# Designing a minibinder against a DsrE family protein

The target is a DsrE family protein from Pseudomonadota.

Target sequence: MLLITVSRPRSESVLRNLLGACRRKSCDVSVFFTGRGVQLLEDNEVLHALGDIKEAVACADSWKASYQFDCPVTSGSQTDHSRLIGEAQHVVSL

Starting binder: SKEERLERIMDKLVDKLILASEFVNPPFAAVVAENSARSLVEGFLSKVEELLEGLDEDDPAAETVREMIEELREIREMVIELEAQ

Here is the predicted structure of the unmutated complex.
């Protein structure tokens, strides 16, 4: 399983392209959004690309620091991040 | 088209990620320079080069890792050429 950790803004294009390749190659992938990386969840094309992956989680504290509406993906914490790191064979940080 | 070439590049990169998973373990940071396919490929290439440095010269896996490095270097050239268009 590949884990993509997204901690910085403005990675929408790279994330979408990486997720598309993972789908085409049948690579299991999960994404954890934290820090300013939660800004990528404003992009509807990102949300569409996340629709079929194994797991998408956003840090609840990071989300609430920036937004007042409900998180469009599973809300979680560093406990979820640690679990996903333990399940992953590789981690890519964006 | 440029988009189709990028998709092919990303497919090749993911093929190498899948292959590298057989070396079980370390998390690696593939991207430091943010939002570019080039930075992603360069980050992954750097991590696979670190894997090779950790292997004994005569390790059976070393030849496979060397081949992966050569393929990743070709992928990097493809990204550089795509960006030049």

Every structure and binding outcome here is a computer prediction rather than a measurement.

## The binder's first helix and the loop after it

Q: Binder Leu17, in the first helix, makes a backbone hydrogen bond to target His90. Does mutating leucine 17 to glutamate weaken binding?

A: Yes, weaker binding is predicted. Glu17 hydrogen bonds to His90 and rests against it, but binder Phe28 loses its backbone pairing with target Val91, and binder Met10 leaves target Leu18. A charged group may suit this spot less well than a hydrophobic one. The starting design remains the current lead.

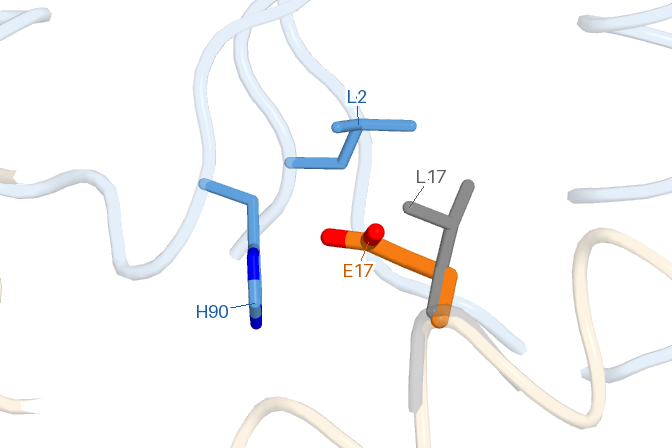
Leucine 17 to glutamate, with the old side chain gray, the new one orange, and target Leu2 and His90 blue. Each close-up shows one of several predicted models, with close polar atoms joined by dashes; a bond that most other predictions lack is treated as absent in the text.

Q: Binder Asn25 sits in a loop, with no lasting target contact. Is asparagine 25 to methionine worth making?

A: Not for binding: no change is expected, and the mutation is dropped. Met25 finds no partner either, which may be why. Elsewhere, binder Ser21 gains a hydrogen bond to target His90, while binder Leu6 leaves target Asn17.

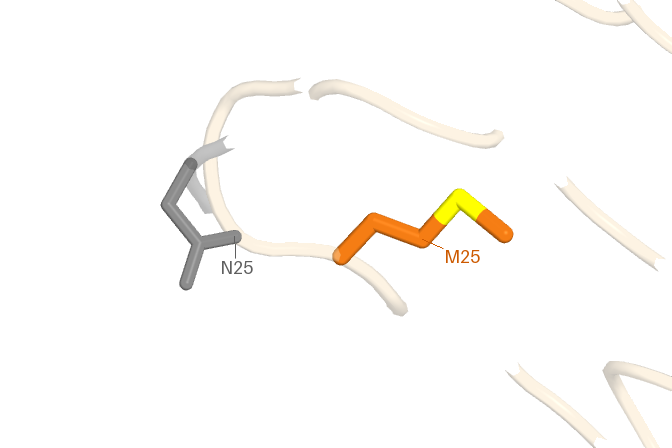
Asparagine 25 to methionine, with the old binder overlaid on the new pose and no target residue near enough to draw.

Q: Binder Ser21, in the first helix, lies against target Gln89 and His90, with a backbone hydrogen bond to the latter. How does serine 21 to leucine affect binding?

A: Negatively, by prediction, so serine stays. Leu21 touches the same residues and binder Val24 reaches target His90, but binder positions 17 and 21 both lose their backbone bonds to it. A small, polar side chain may fit here more easily.

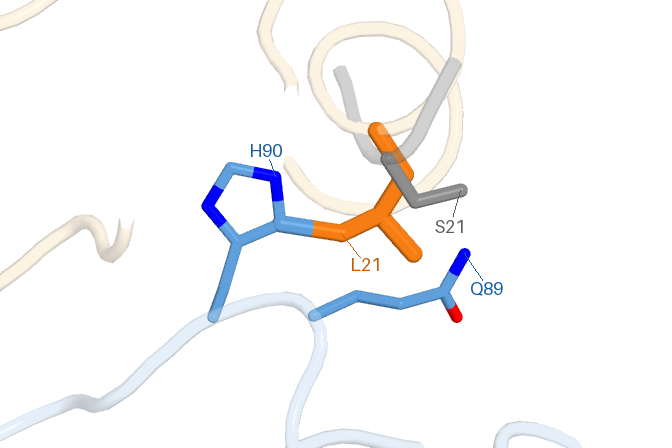
Serine 21 to leucine, beside target Gln89 and His90.

## The binder's strand and its surroundings

Q: Binder Ala30, in the strand, grazes target Val91, Val92 and Ser93, and binder Ala37, in the second helix, grazes target Val14. Do alanine 30 to valine and alanine 37 to aspartate make a weaker binder?

A: No, a stronger one is predicted, and it becomes the current lead. Val30 forms backbone hydrogen bonds with target Val91 and Ser93, as neighboring strands do in a sheet, while Asp37 hydrogen bonds to target Asn17. The backbone of binder Ala33 also reaches target Arg8. Valine favors strands and aspartate readily accepts hydrogen bonds, so either or both could be responsible.

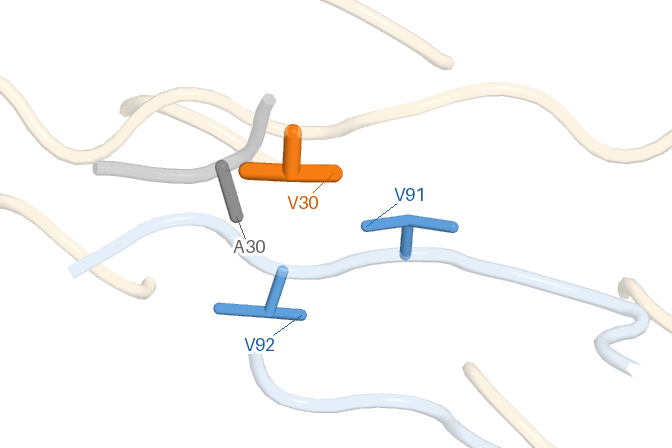
Alanine 30 to valine, beside target Val91 and Val92.

Q: Binder Ala33 holds target Arg8 through its loop backbone, and binder Glu67, in the third helix, has no regular target partner. Are alanine 33 to proline and glutamate 67 to arginine worthwhile?

A: Not for binding, which is predicted to stay about level, so the current lead stands. Pro33 keeps the bond and Arg67 stays unengaged, though binder Ala29 loses touch with target Val91. A bond from the backbone probably asks little of the side chain.

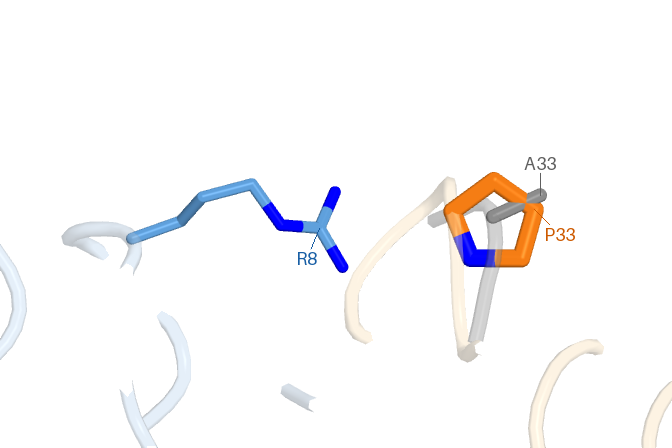
Alanine 33 to proline, beside target Arg8.

Q: Binder Val32, in the strand, bonds through its backbone to target Arg8 and Ser93 and leans on Leu94. Binder Ser36, in the following loop, brushes target Val14. How do valine 32 to methionine and serine 36 to tryptophan affect binding?

A: Very negatively, by prediction, and both are discarded. No reliable bound arrangement emerges, so the new contacts are unknown. Two larger side chains may crowd the end of the strand, but neither can be blamed alone.

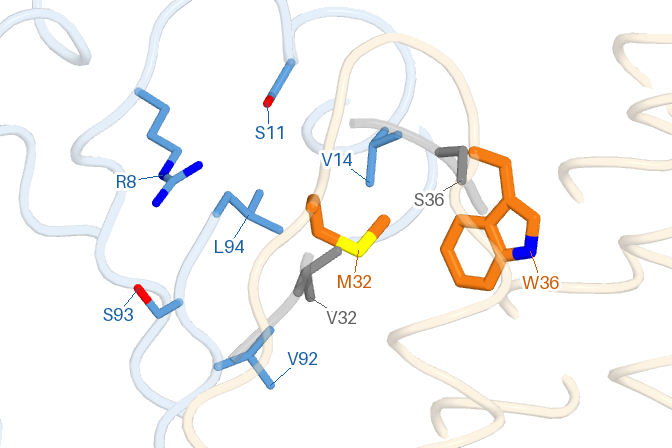
Valine 32 to methionine and serine 36 to tryptophan, with target Arg8, Val14, Ser93 and Leu94.

Q: In the binder's loop, Ala33 bonds to target Arg8, while Asn35 hydrogen bonds to the backbone of target Pro9 and touches Ser11. Would alanine 33 to proline with asparagine 35 to glycine weaken binding?

A: No, predicted binding is about equivalent, and the current lead is unchanged. Pro33 only skims target Arg8, and Gly35 skims target Arg10, Ser11 and Val14. Binder Leu40 now meets target Val14. The loop's hydrogen bonds may matter little, or the new contact may offset their loss.

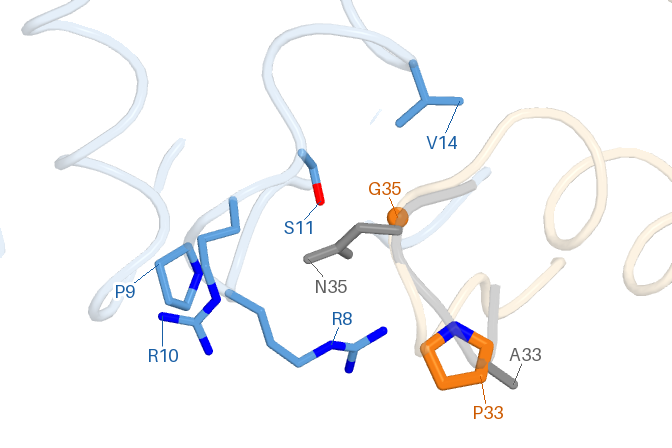
Asparagine 35 to glycine and alanine 33 to proline, with target Arg8 through Ser11 and Val14.

## The binder's helices and the loop after the strand

Q: Binder Gly43, in the second helix, makes no consistent target contact. Is glycine 43 to alanine worth it?

A: Not for binding, as no change is expected, so glycine stays. Alanine generally suits helices better, but Ala43 also fails to engage the target, and the other contacts are unaltered.

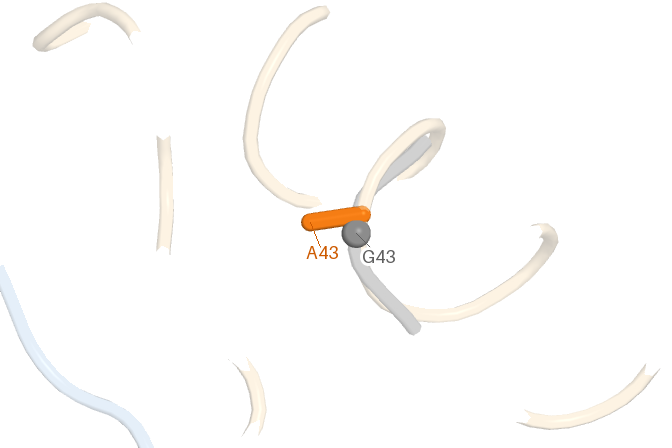
Glycine 43 to alanine, with no target residue close enough to show.

Q: Binder Glu7, in the first helix, forms a salt bridge with target Arg24. Binder Ala33 bonds to target Arg8, and binder Val48, in the second helix, has no stable contact. What do glutamate 7 to glutamine, alanine 33 to proline and valine 48 to alanine do to binding?

A: Very little is predicted to change, and none is kept. Neutral Gln7 still touches Arg24 without the salt bridge, Pro33 keeps the backbone bond, and Ala48 stays unengaged. New hydrophobic contacts, binder Leu17 with target Leu2 and binder Phe44 with target Val92, may compensate for the lost charge pair.

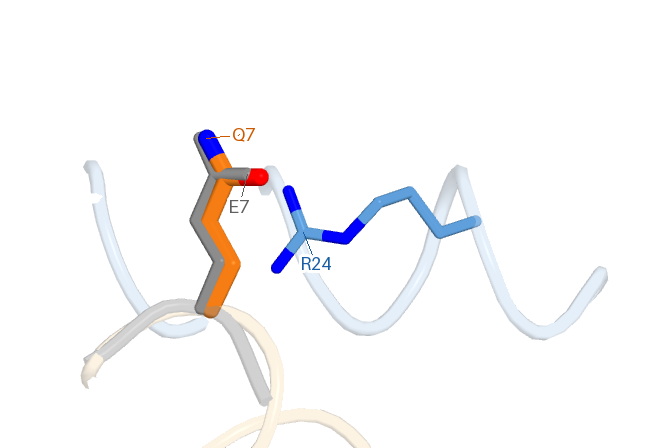
Glutamate 7 to glutamine, beside target Arg24.

Q: Binder Ala33 and Asn35 hydrogen bond to target Arg8 and Pro9 respectively, while binder Lys47, in the second helix, has no persistent contact. Is binding weaker with alanine 33 to proline, asparagine 35 to glycine and lysine 47 to arginine?

A: It is predicted to be stronger, in fact, and all three enter the current lead. The loop again loses those bonds. Binder Leu17 settles against target Leu2 and His90, and binder Glu7 adds a backbone bond to target Arg24, while packing around target Lys25 loosens. Since the loop mutations alone make no difference, Arg47 appears to tip the balance in their company. It makes no steady target contact itself, so how it helps is unclear.

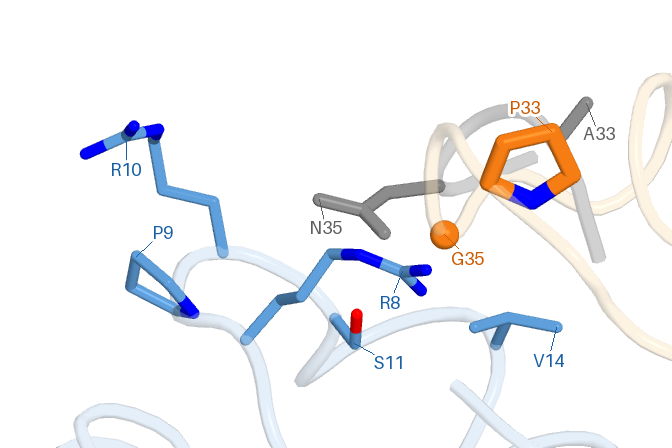
Asparagine 35 to glycine and alanine 33 to proline, near target Arg8 through Ser11 and Val14.

Q: Binder Met10, in the first helix, rests on target Asn17 and Leu18. Binder Pro33 brushes target Arg8, and binder Gly35 brushes target Arg10, Ser11 and Val14. Are methionine 10 to threonine, proline 33 to tyrosine and glycine 35 to lysine worth making?

A: Probably not: binding is predicted to fall sharply, and the step is rejected. Thr10 keeps both partners and adds target Ala21, while Tyr33 hardly meets Arg8. Lys35 presses against target Arg8, Arg10, Ser11 and Leu94, bringing its positive charge close to that of Arg8. Repulsion is a plausible cause, though the other mutations may contribute.

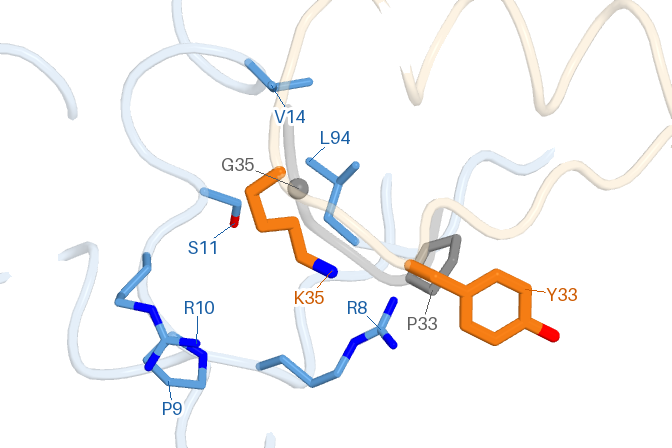
Glycine 35 to lysine and proline 33 to tyrosine, with target Arg8, Arg10, Ser11 and Leu94.

## Along the target's C-terminal strand

Q: Binder Asp15, in the first helix, forms a salt bridge with target Lys25, and binder Ser21 now only grazes target Gln89 and His90. Binder Phe28, in the strand, pairs with the backbone of target Gln89 and Val91. Do aspartate 15 to asparagine, serine 21 to alanine and phenylalanine 28 to isoleucine weaken binding?

A: Yes, computed binding is weaker, so none is adopted. Asn15 touches Lys25 without a salt bridge. Ala21 and Ile28 make backbone bonds to target His90, but Ile28 pairs only with Val91, and binder Pro27 loses target His90 and Val91. The missing charge pair and shorter strand pairing could both matter.

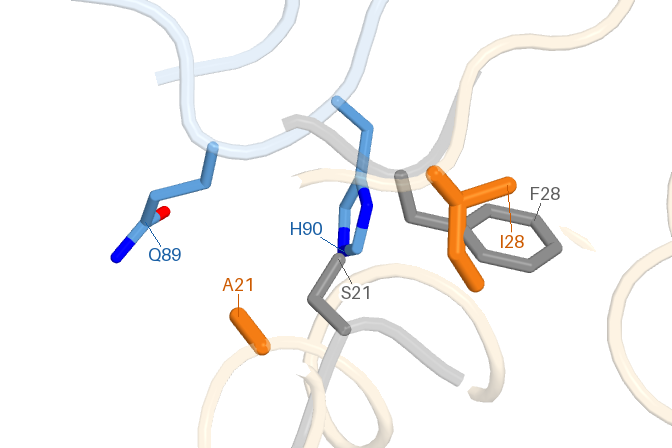
Phenylalanine 28 to isoleucine and serine 21 to alanine, beside target Gln89 and His90.

Q: Binder Pro27, just before the strand, nestles against target Gln89, His90 and Val91. Binder Ser21 skims the first two, and binder Val31 skims target Ser93. Is it worth combining serine 21 to threonine, proline 27 to asparagine and valine 31 to glutamine?

A: Probably not, since binding is predicted to drop, and the current lead stays. Thr21 engages Gln89 and His90, and Gln31 still only skims Ser93. Asn27 loses the proline's contacts, and binder Phe28 no longer pairs with target Gln89. Proline's rigid ring may help position the strand, although this step does not isolate it.

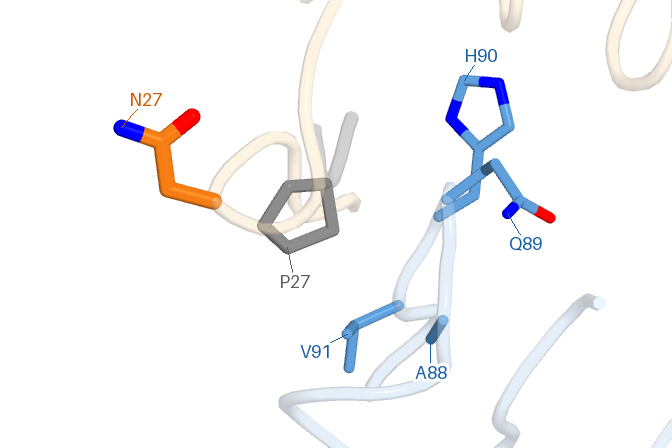
Proline 27 to asparagine, with target Ala88, Gln89, His90 and Val91.

Q: Binder Glu7 holds target Arg24, binder Pro27 lies along target Gln89 to Val91, and binder Val32 contacts target Arg8, Ser93 and Leu94. How does binding respond to glutamate 7 to aspartate, proline 27 to tyrosine and valine 32 to aspartate?

A: A large loss is predicted, and all three are dropped. Asp7 and Asp32 retain the old contacts, while Tyr27 meets target Ile85 and Val91. Binder Phe28 again loses target Gln89, and binder Leu17 no longer rests on target Leu2 or His90. Removing the proline may hurt, as may placing aspartate, a charged and poor strand former, beside target Leu94.

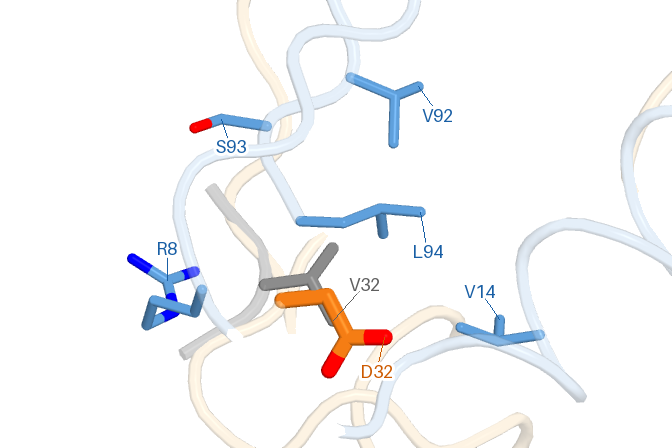
Valine 32 to aspartate, with target Arg8, Val14, Val92, Ser93 and Leu94.

## Where the binder's helices face the target

Q: Binder Leu17 sits against target Leu2 and His90, binder Pro33 grazes target Arg8, and binder Asp37 hydrogen bonds to target Asn17. Would leucine 17 to histidine, proline 33 to phenylalanine and aspartate 37 to glutamate give a weaker binder?

A: Yes, by prediction, so the current lead is retained. His17 keeps target His90 but loses Leu2. Phe33 makes a backbone bond to Arg8, and Glu37 keeps the Asn17 bond while touching target Val14. Binder Glu7 also loses its salt bridge to target Arg24. The cause is uncertain, but as with glutamate, a more polar residue at binder position 17 accompanies a loss.

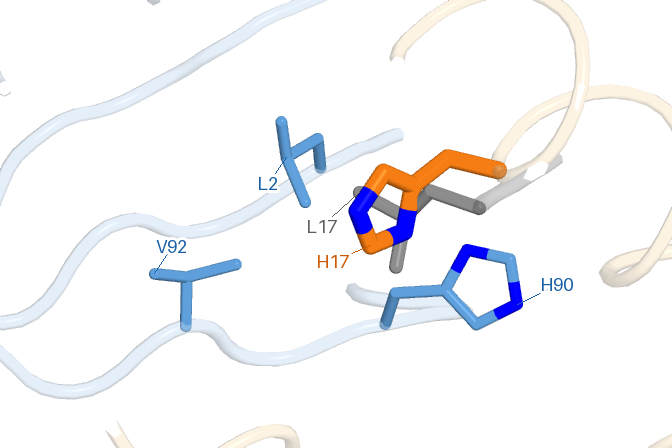
Leucine 17 to histidine, with target Leu2, His90 and Val92.

Q: Binder Phe44, in the second helix, has no lasting target contact. Does phenylalanine 44 to valine weaken binding?

A: No, modelled binding is stronger, and this design becomes the current lead. Val44 has no target partner either, but binder Leu40, one helical turn away, now reaches target Val92. The smaller side chain may let its neighbor settle against the target's strand.

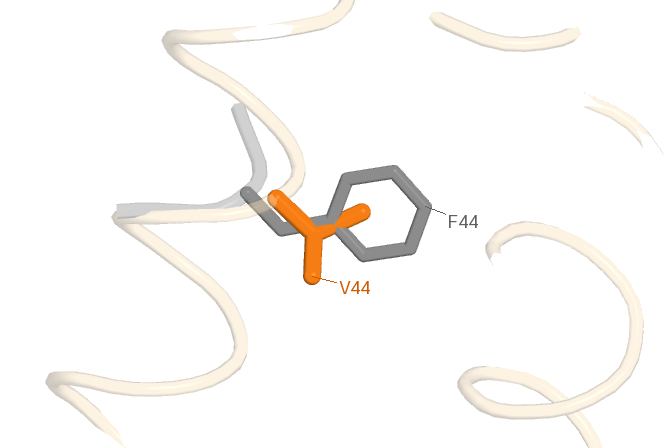
Phenylalanine 44 to valine, with no target residue within drawing range.

Q: Binder Ile18, in the first helix, touches target His90, and binder Pro33 now makes a backbone bond to target Arg8. Are isoleucine 18 to valine and proline 33 to alanine worth it?

A: Not for binding: no real change is expected, and neither is kept. Both new residues preserve those contacts, which probably explains the tie. Binder Val32 gains a backbone bond to target Arg8, while binder Leu40 loses target Val92.

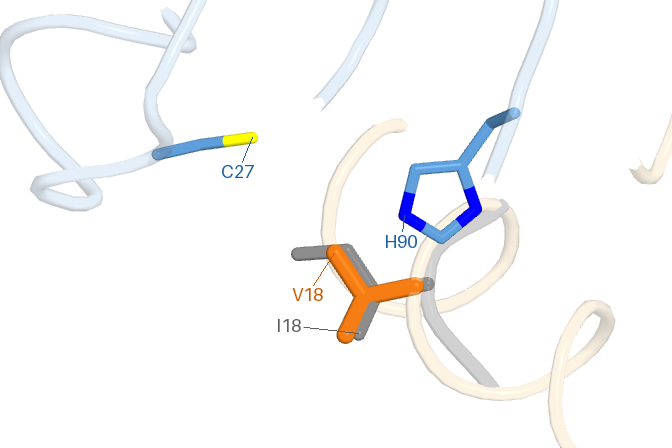
Isoleucine 18 to valine, beside target Cys27 and His90.

## The whole interface

The best design is predicted to bind far better than the start. It carries alanine 30 to valine, alanine 33 to proline, asparagine 35 to glycine, alanine 37 to aspartate, phenylalanine 44 to valine and lysine 47 to arginine.

Final binder: SKEERLERIMDKLVDKLILASEFVNPPFAVVVPEGSDRSLVEGVLSRVEELLEGLDEDDPAAETVREMIEELREIREMVIELEAQ

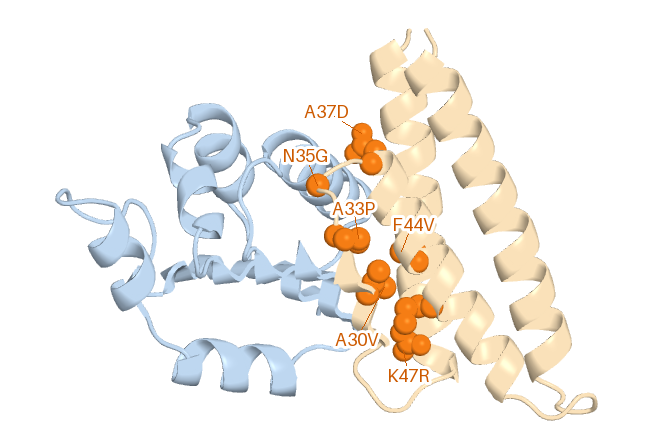
The final complex, with the target pale blue, the binder pale orange and side chains that differ from the start as orange spheres.

The predictions favor a binder strand that pairs with the backbone of target Gln89, Val91 and Ser93. Hydrophobic strand formers do this at binder Phe28, Val30 and Val32, with Pro27 leading in.

From the helices, they favor hydrophobic side chains at binder Met10, Leu17 and Leu40, which together cover target Leu2, Val14, Leu18 and Val92. Small, polar binder Ser21 suits target His90, and binder Asp37 offers a hydrogen bond to target Asn17. Acidic binder Glu7, Asp11 and Asp15 match target Arg24 and Lys25, though the Glu7 charge appears dispensable. Binder Val44 and Arg47 seem to help indirectly.

The predictions disfavor glutamate at binder position 17 and leucine at 21. Less certainly, because the mutations come in groups, they also argue against replacing binder Pro27, removing the charge at 15, putting aspartate at 32, enlarging 32 and 36 together, or placing a positive charge at 35 beside target Arg8.